# Side-chain swaps in a minibinder against an MmcQ/YjbR family protein

The target was an MmcQ/YjbR family DNA-binding protein from Chloroflexota.

Target sequence: MTNQHFPHKATLDRLLLQLPGVQGGQAFGYPAYKIDRKIFLFVDGTGIAIKLPAARVQDLIASDDPAMGPLEVETGVVWREWVSIDRADPEDYAQDMPLVAESIEFVLSRR

Starting binder sequence: SKSFQETMSEIIRSRYSSALRYARELRAQGFSFDDIVDKLREFFKKRGFDELFLDPVVQLIKRRFEEESQ

The two are predicted to dock like this:
């Protein structure tokens, strides 16, 4: 319930809440961040999940970055437009800010 | 304590139960699967279900329909 249960939350708040139009909150017991009332990033336990086009998610999962992975909720059921990112040091999420920008653009471009 | 995966799976399965019943009615009426997905999106809105869960619910329904057609 506090950012102490999610050690990376304080860093994410600092990185994300400075962005125009981004609002913080909670969804389903987890910290979440919204643009235009839509969740584009949420804390998924020890990492984060970012909403991106399915092709981009596939590219990131196939990349050299070991932090990238699929967001699987059970065998054979994967959120196709979400990438999971798990970085041990919360300050290292700063390197994902270009993906955050892509995600916001993606969510804002939706019909 | 529950993991993120367990928490999300419980929500997804709850939404799936309601959505599957409706999807079967639409299939019986002759709607294509793409049309059913469009109607499920509106079904989620009307029920107050977060659209975050639509994609995984649709995946489960598609899998169930494929099993039923074998």
């Amino acid at each position: 319930m506090t950012n102490q249960h999610f050690p990376h939350k304080a860093t994410l708040d600092r990185l994300l809440l400075q962005l125009p139009g981004v609002q913080g909150g909670q969804a389903f017991g987890y910290p979440a961040y919204k643009i235009d009332r839509k969740i584009f990033l949420f804390v998924d336990g020890t990492g984060i999940a970012i909403k991106l086009p399915a092709a981009r998610v596939q590219d990131l999962i196939a990349s050299d970055d070991p932090a990238m992975g699929p967001l699987e909720v059970e065998t054979g059921v994967v959120w196709r437009e979400w990438v999971s990112i798990d970085r041990a040091d919360p300050e290292d999420y700063a390197q994902d800010m270009p993906l955050v920008a892509e995600s916001i653009e993606f969510v804002l471009s939706r019909r | 304590s529950k993991s993120f995966q367990e928490t999300m799976s419980e929500i997804i399965r709850s939404r799936y139960s309601s959505a599957l019943r409706y999807a079967r009615e639409l299939r019986a009426q002759g709607f294509s699967f793409d049309d059913i997905v469009d109607k499920l999106r509106e079904f989620f809105k009307k029920r107050g279900f977060d659209e975050l869960f639509l994609d995984p619910v649709v995946q489960l329904i598609k899998r169930r329909f494929e099993e039923e057609s074998q």

All structures and binding effects described here came from computational prediction, and none from laboratory measurement.

## Met8 to Ile and Leu60 to Ile

In this binder, swapping Met8 and Leu60 to Ile was predicted to reduce binding. Branched Ile8 kept the target's Phe28 and Trp79 but exchanged Tyr30 for Val73. Ile60 gained contact with the target's Glu74, which lost its polar bonds to binder Ser9 and Arg13. The starting design remained the parent sequence, the best so far and the basis for further swaps.

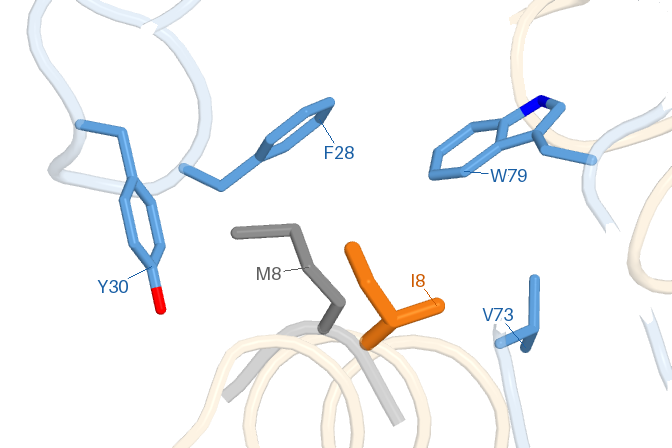
Met8 to Ile, with the old side chain in gray, the new in orange, and target Phe28, Tyr30, Val73 and Trp79 in blue. Dashes in these pictures mark polar contacts in a single prediction; some don't hold up in repeat predictions, and the text doesn't count them.

## Glu51 to Gln and Phe53 to Val

Relative to the parent sequence, Glu51 to Gln with Phe53 to Val was expected to bind worse. Phe53 had rested against the target's Phe28 and Trp79, whereas Val only grazed Trp79, probably being too short to span these rings. Gln51 gave up a marginal contact with target Lys38.

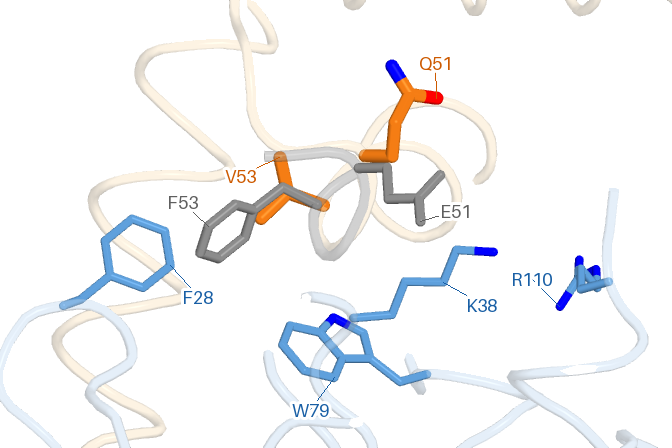
Phe53 to Val and Glu51 to Gln, with target Phe28, Lys38 and Trp79.

## Phe4 to Lys and Arg63 to Gln

The variant combining Phe4 to Lys and Arg63 to Gln was computed to bind far more loosely, and could not be reliably placed. Phe4, in the first helix, had lain against the target's Tyr30, Phe42, Asp44 and Trp79, a largely aromatic site likely ill suited to lysine. Arg63 had hydrogen-bonded to the backbone of target Thr75.

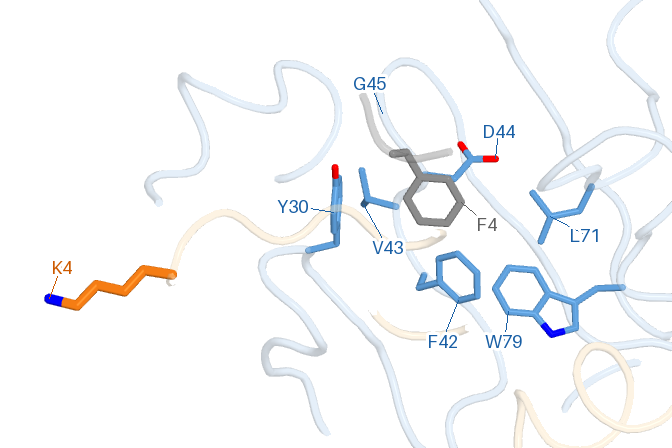
Phe4 to Lys, laid onto the earlier pose, with target Tyr30, Phe42, Asp44 and Trp79.

## Ile12 to Val and Phe53 to Glu

Swapping Ile12 to Val and Phe53 to Glu sharply reduced predicted binding and left the binder's position uncertain. Both original residues had touched the target's Trp79. Shortening one and putting a charge in place of the other plausibly undermined this hydrophobic cluster.

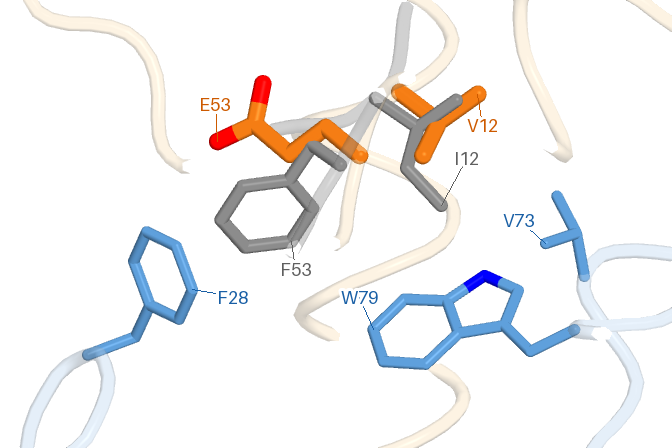
Ile12 to Val and Phe53 to Glu, with target Phe28, Val73 and Trp79.

## Ile12 to Met and Arg13 to Ser

Compared with the parent sequence, Ile12 to Met with Arg13 to Ser bound worse in the model. Met12 added the target's Glu74 and Val77 to isoleucine's partners, Val73 and Trp79. However, Ser13 lost the salt bridge to Glu74, and binder Phe4 and Leu52 shed contacts with the target's aromatic rings, which may have outweighed the gain.

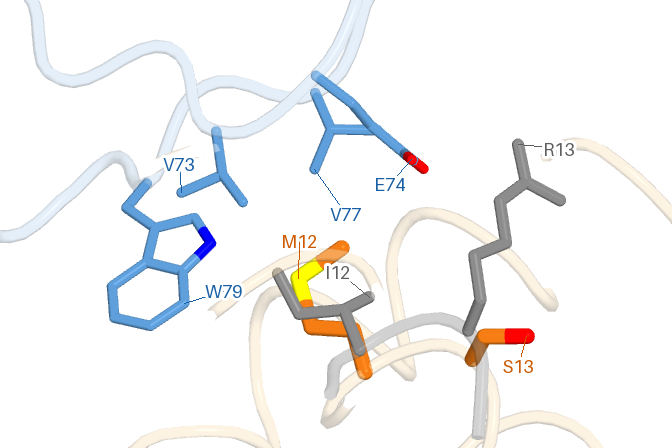
Ile12 to Met and Arg13 to Ser, with target Val73, Glu74, Val77 and Trp79.

## Phe4 to Val and Asp50 to Tyr

The prediction for Phe4 to Val with Asp50 to Tyr was a much looser complex without a dependable arrangement. Valine, though hydrophobic, probably could not fill the space Phe4 had occupied. Bulky Tyr50 might also have crowded the target's Phe28, which Asp50 had touched.

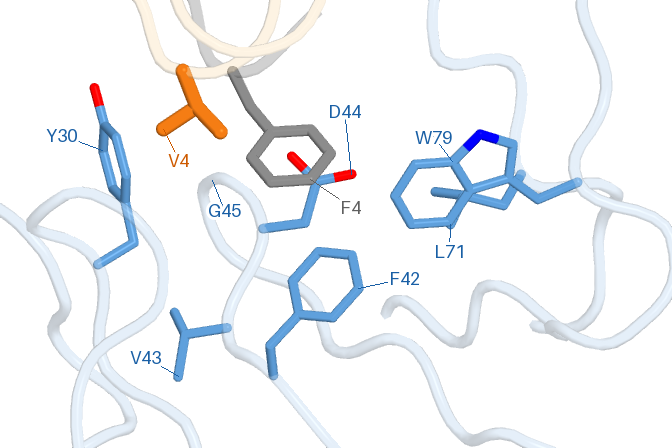
Phe4 to Val, with target Tyr30, Phe42, Asp44 and Trp79.

## Gln5 to Tyr and Arg63 to His

Together, Gln5 to Tyr and Arg63 to His were predicted to weaken binding greatly, and no trustworthy complex emerged. Gln5 and Arg63 had hydrogen-bonded to the target backbone at Val73 and Thr75, respectively. Rigid rings may have been unable to reach this loop in the same way.

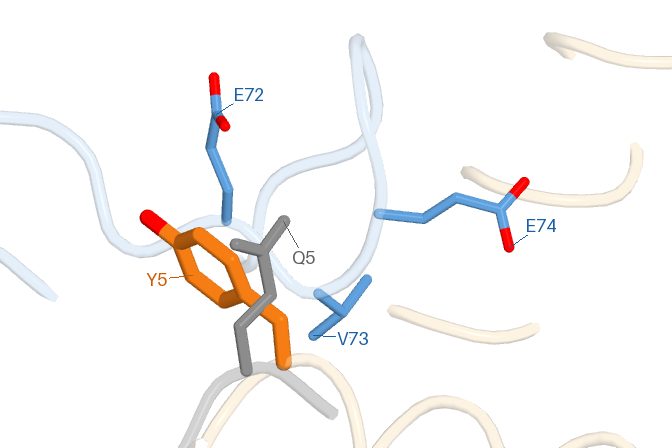
Gln5 to Tyr, with target Glu72, Val73 and Glu74.

## Met8 to Phe and Leu52 to Arg

Against the parent sequence, Met8 to Phe with Leu52 to Arg was expected to bind far worse, with its placement unresolved. Leu52, in the third helix, had nestled among the target's Phe28, Trp79 and Trp82, where burying a charge would likely be costly. Phe8 might also have fitted less readily than flexible methionine.

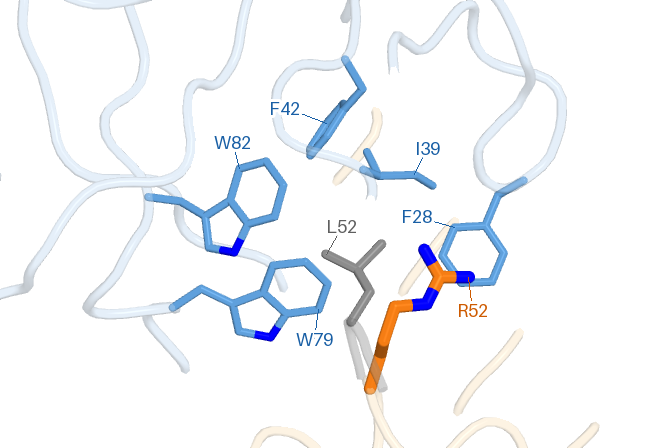
Leu52 to Arg, with target Phe28, Trp79 and Trp82.

## Phe49 to Asp and Leu52 to Val

The variant carrying Phe49 to Asp and Leu52 to Val was computed to bind more tightly and became the parent sequence. Phe49 had made no lasting target contact, whereas Asp49 formed a salt bridge with the target's Lys34 and touched Phe28 and Ile39. Val52 kept Trp79 and Trp82 and exchanged Phe28 for Ile39, though it lost a backbone hydrogen bond to Trp79. Binder Thr7 also gained a hydrogen bond to target Tyr30. The new charge pair and a closer fit against Ile39 could both have contributed.

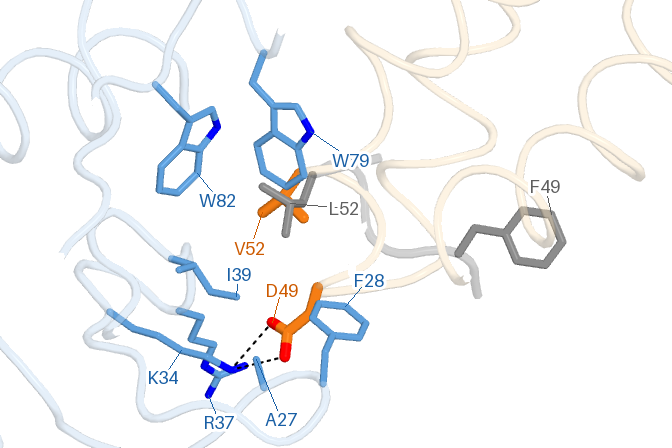
Leu52 to Val and Phe49 to Asp, with target Phe28, Lys34, Ile39, Trp79 and Trp82.

## Lys2 to His and Asp50 to Gln

In this binder, Lys2 to His with Asp50 to Gln markedly reduced predicted binding. Lys2 had touched the target's Thr2, while His2 made backbone hydrogen bonds to its Gln4 and Tyr30. Gln50 lost a faint contact with target Phe28. Perhaps more costly, binder Glu51 lost a salt bridge to target Lys38, and Val52 separated from Ile39.

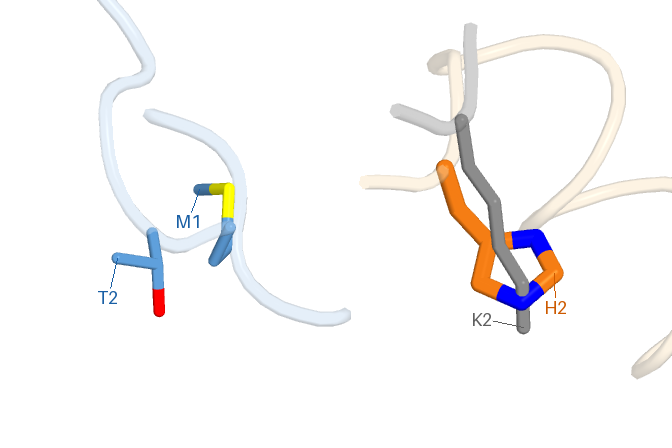
Lys2 to His, with target Met1 and Thr2.

## Phe53 to Leu and Pro56 to Gly

Relative to the parent sequence, Phe53 to Leu with Pro56 to Gly bound far worse in the model. Both original residues had contacted the target's Trp79. Leu53 retained only Phe28, and Gly56, lacking a side chain, merely brushed Val73 and Trp79. The pair probably left the tryptophan poorly covered.

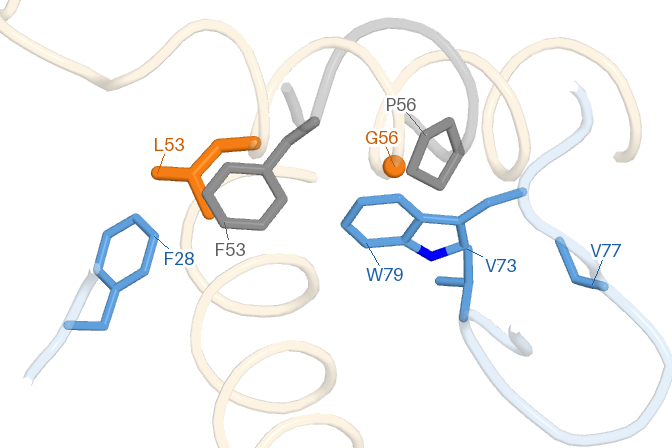
Phe53 to Leu and Pro56 to Gly, with target Phe28, Val73, Val77 and Trp79.

## Arg13 to Gln and Phe53 to Pro

The outcome predicted for Arg13 to Gln with Phe53 to Pro was a much looser complex. Neutral Gln13 could not maintain the salt bridge to the target's Glu74, and Pro53 held neither Phe28 nor Trp79. Binder Met8 lost target Tyr30, as it had in the Val53 and Leu53 variants, suggesting that Phe53 also helped position the first helix.

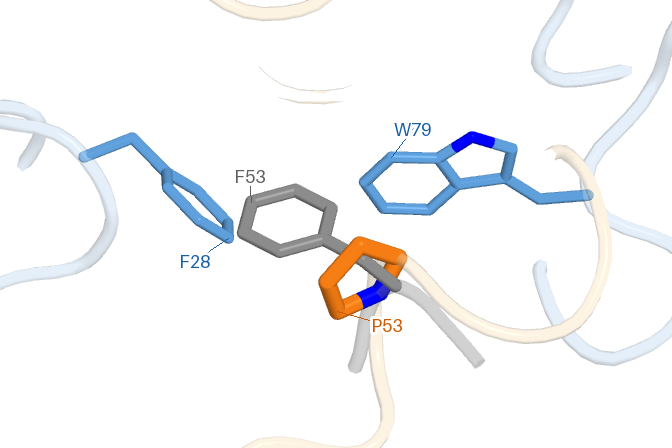
Phe53 to Pro, with target Phe28 and Trp79.

## Phe53 to Met and Arg63 to Pro

Swapping Phe53 to Met and Arg63 to Pro greatly reduced computed binding and yielded no reliable structure of the complex. Methionine lacked the ring that had met the target's Phe28 and Trp79. Proline removed the salt bridge that Arg63 made with target Glu74 in this parent, and may have distorted the third helix.

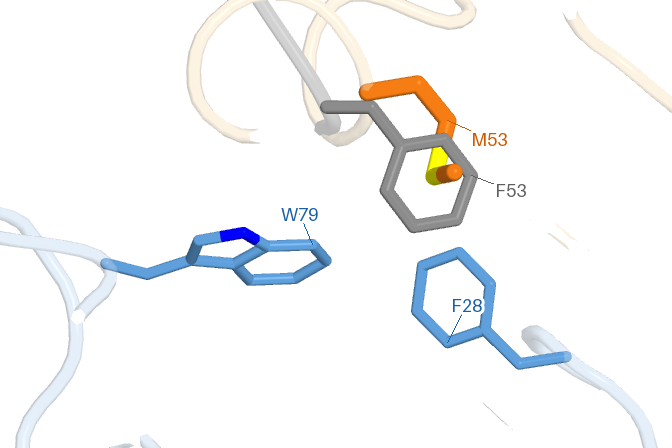
Phe53 to Met, with target Phe28 and Trp79.

## Gln5 to Arg and Asp49 to Phe

Compared with the parent sequence, Gln5 to Arg with Asp49 to Phe was expected to bind far worse. Arg5 preserved a hydrogen bond to the backbone of target Glu72. Restoring Phe49, however, removed the contacts with target Lys34, Phe28 and Ile39, and binder Val52 also lost Ile39. This supported a role for Asp49, although Arg5 could have shared in the decline.

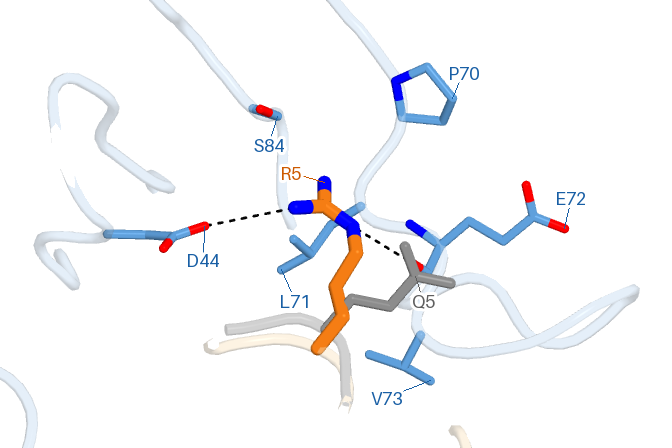
Gln5 to Arg, with target Leu71, Glu72 and Val73.

## Arg13 to His and Lys45 to Arg

The variant with Arg13 to His and Lys45 to Arg was predicted to bind more tightly and became the parent sequence. His13 replaced the salt bridge to the target's Glu74 with a hydrogen bond, while neither Lys45 nor Arg45 steadily engaged the target. Binder Val52 gained target Phe42 and Asp55 gained Trp79, but Asp55 lost its salt bridge to Arg80, and binder Arg41 approached the like-charged target Arg110. These mixed changes did not clearly explain the improvement.

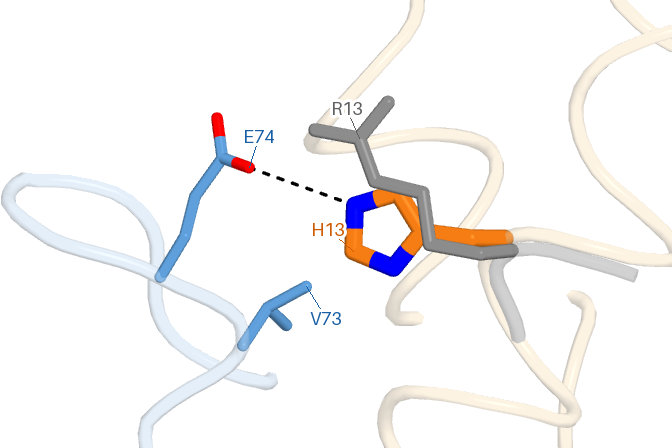
Arg13 to His, with target Val73 and Glu74.

## Gln5 to Lys and Asp50 to Ala

In this binder, Gln5 to Lys with Asp50 to Ala caused a large fall in predicted binding. Gln5 and Asp50 had only skimmed the target's Glu72 and Phe28, respectively; Lys5 remained marginal and Ala50 made no lasting contact. Binder Asp55 lost its hold on target Trp79 and the Glu81 backbone but regained the Arg80 salt bridge. The contacts gave little explanation for so large a loss.

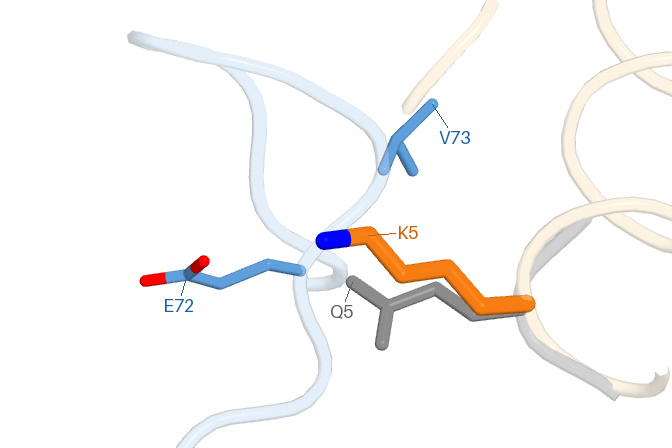
Gln5 to Lys, with target Glu72 and Val73.

## Thr7 to Val and Val52 to Leu

Relative to the parent sequence, Thr7 to Val with Val52 to Leu was modelled as binding far worse. Without a hydroxyl, Val7 lost the hydrogen bond to the target's Tyr30, and binder Ser3 lost its backbone bond to that residue. Leu52 gained target Trp79 and kept Trp82 but gave up Ile39 and Phe42, suggesting that the longer side chain seated the helix differently.

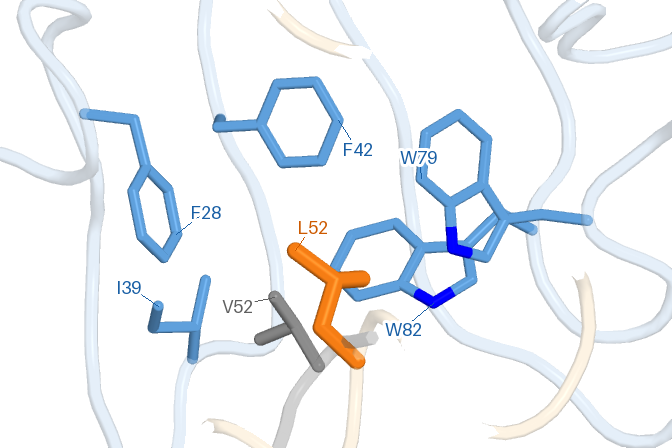
Val52 to Leu, with target Phe28, Ile39, Phe42, Trp79 and Trp82.

## The resulting design and the target's preferences

The best design overall carried Arg13 to His, Lys45 to Arg, Phe49 to Asp and Leu52 to Val. It was predicted to bind far better than the starting design, with a confidently modelled interface.

Final binder sequence: SKSFQETMSEIIHSRYSSALRYARELRAQGFSFDDIVDKLREFFRKRGDDEVFLDPVVQLIKRRFEEESQ

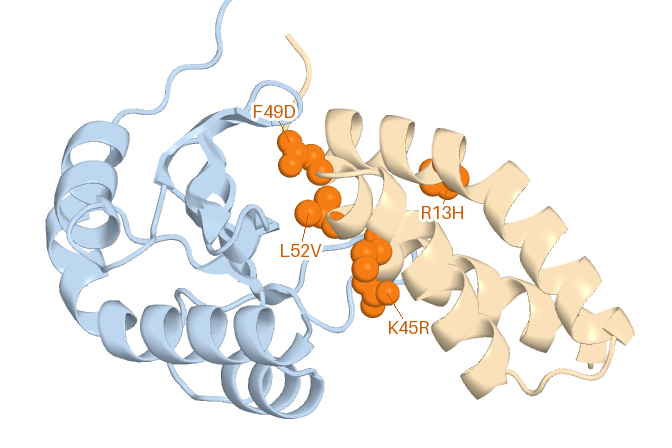
The whole final complex, with the target in pale blue, the binder in pale orange and side chains differing from the start as orange spheres.

Because swaps always came in pairs, the preferences of single positions remained inferences. The predictions favored hydrophobic cover over the target's Phe28, Tyr30, Phe42, Trp79 and Trp82. On the binder, this meant aromatic rings at Phe4 and Phe53, flexible Met8, aliphatic Ile11 and Ile12, and compact Val52 and Pro56, with Leu60 against the target's Val73 and Val77.

Around this core, the predictions favored polar residues with specific target partners: acidic Asp49 and Glu51 for Lys34 and Lys38, the Thr7 hydroxyl for Tyr30, His13 for Glu74, and Asp55 for the backbone of Arg80 and Glu81. They argued against replacing the binder's Phe4 or Phe53 with smaller or non-aromatic residues and against placing charge in the hydrophobic core. Every variant that altered Gln5, Asp50 or Arg63 also fared much worse, so the predictions favored retaining these residues despite their modest final contacts.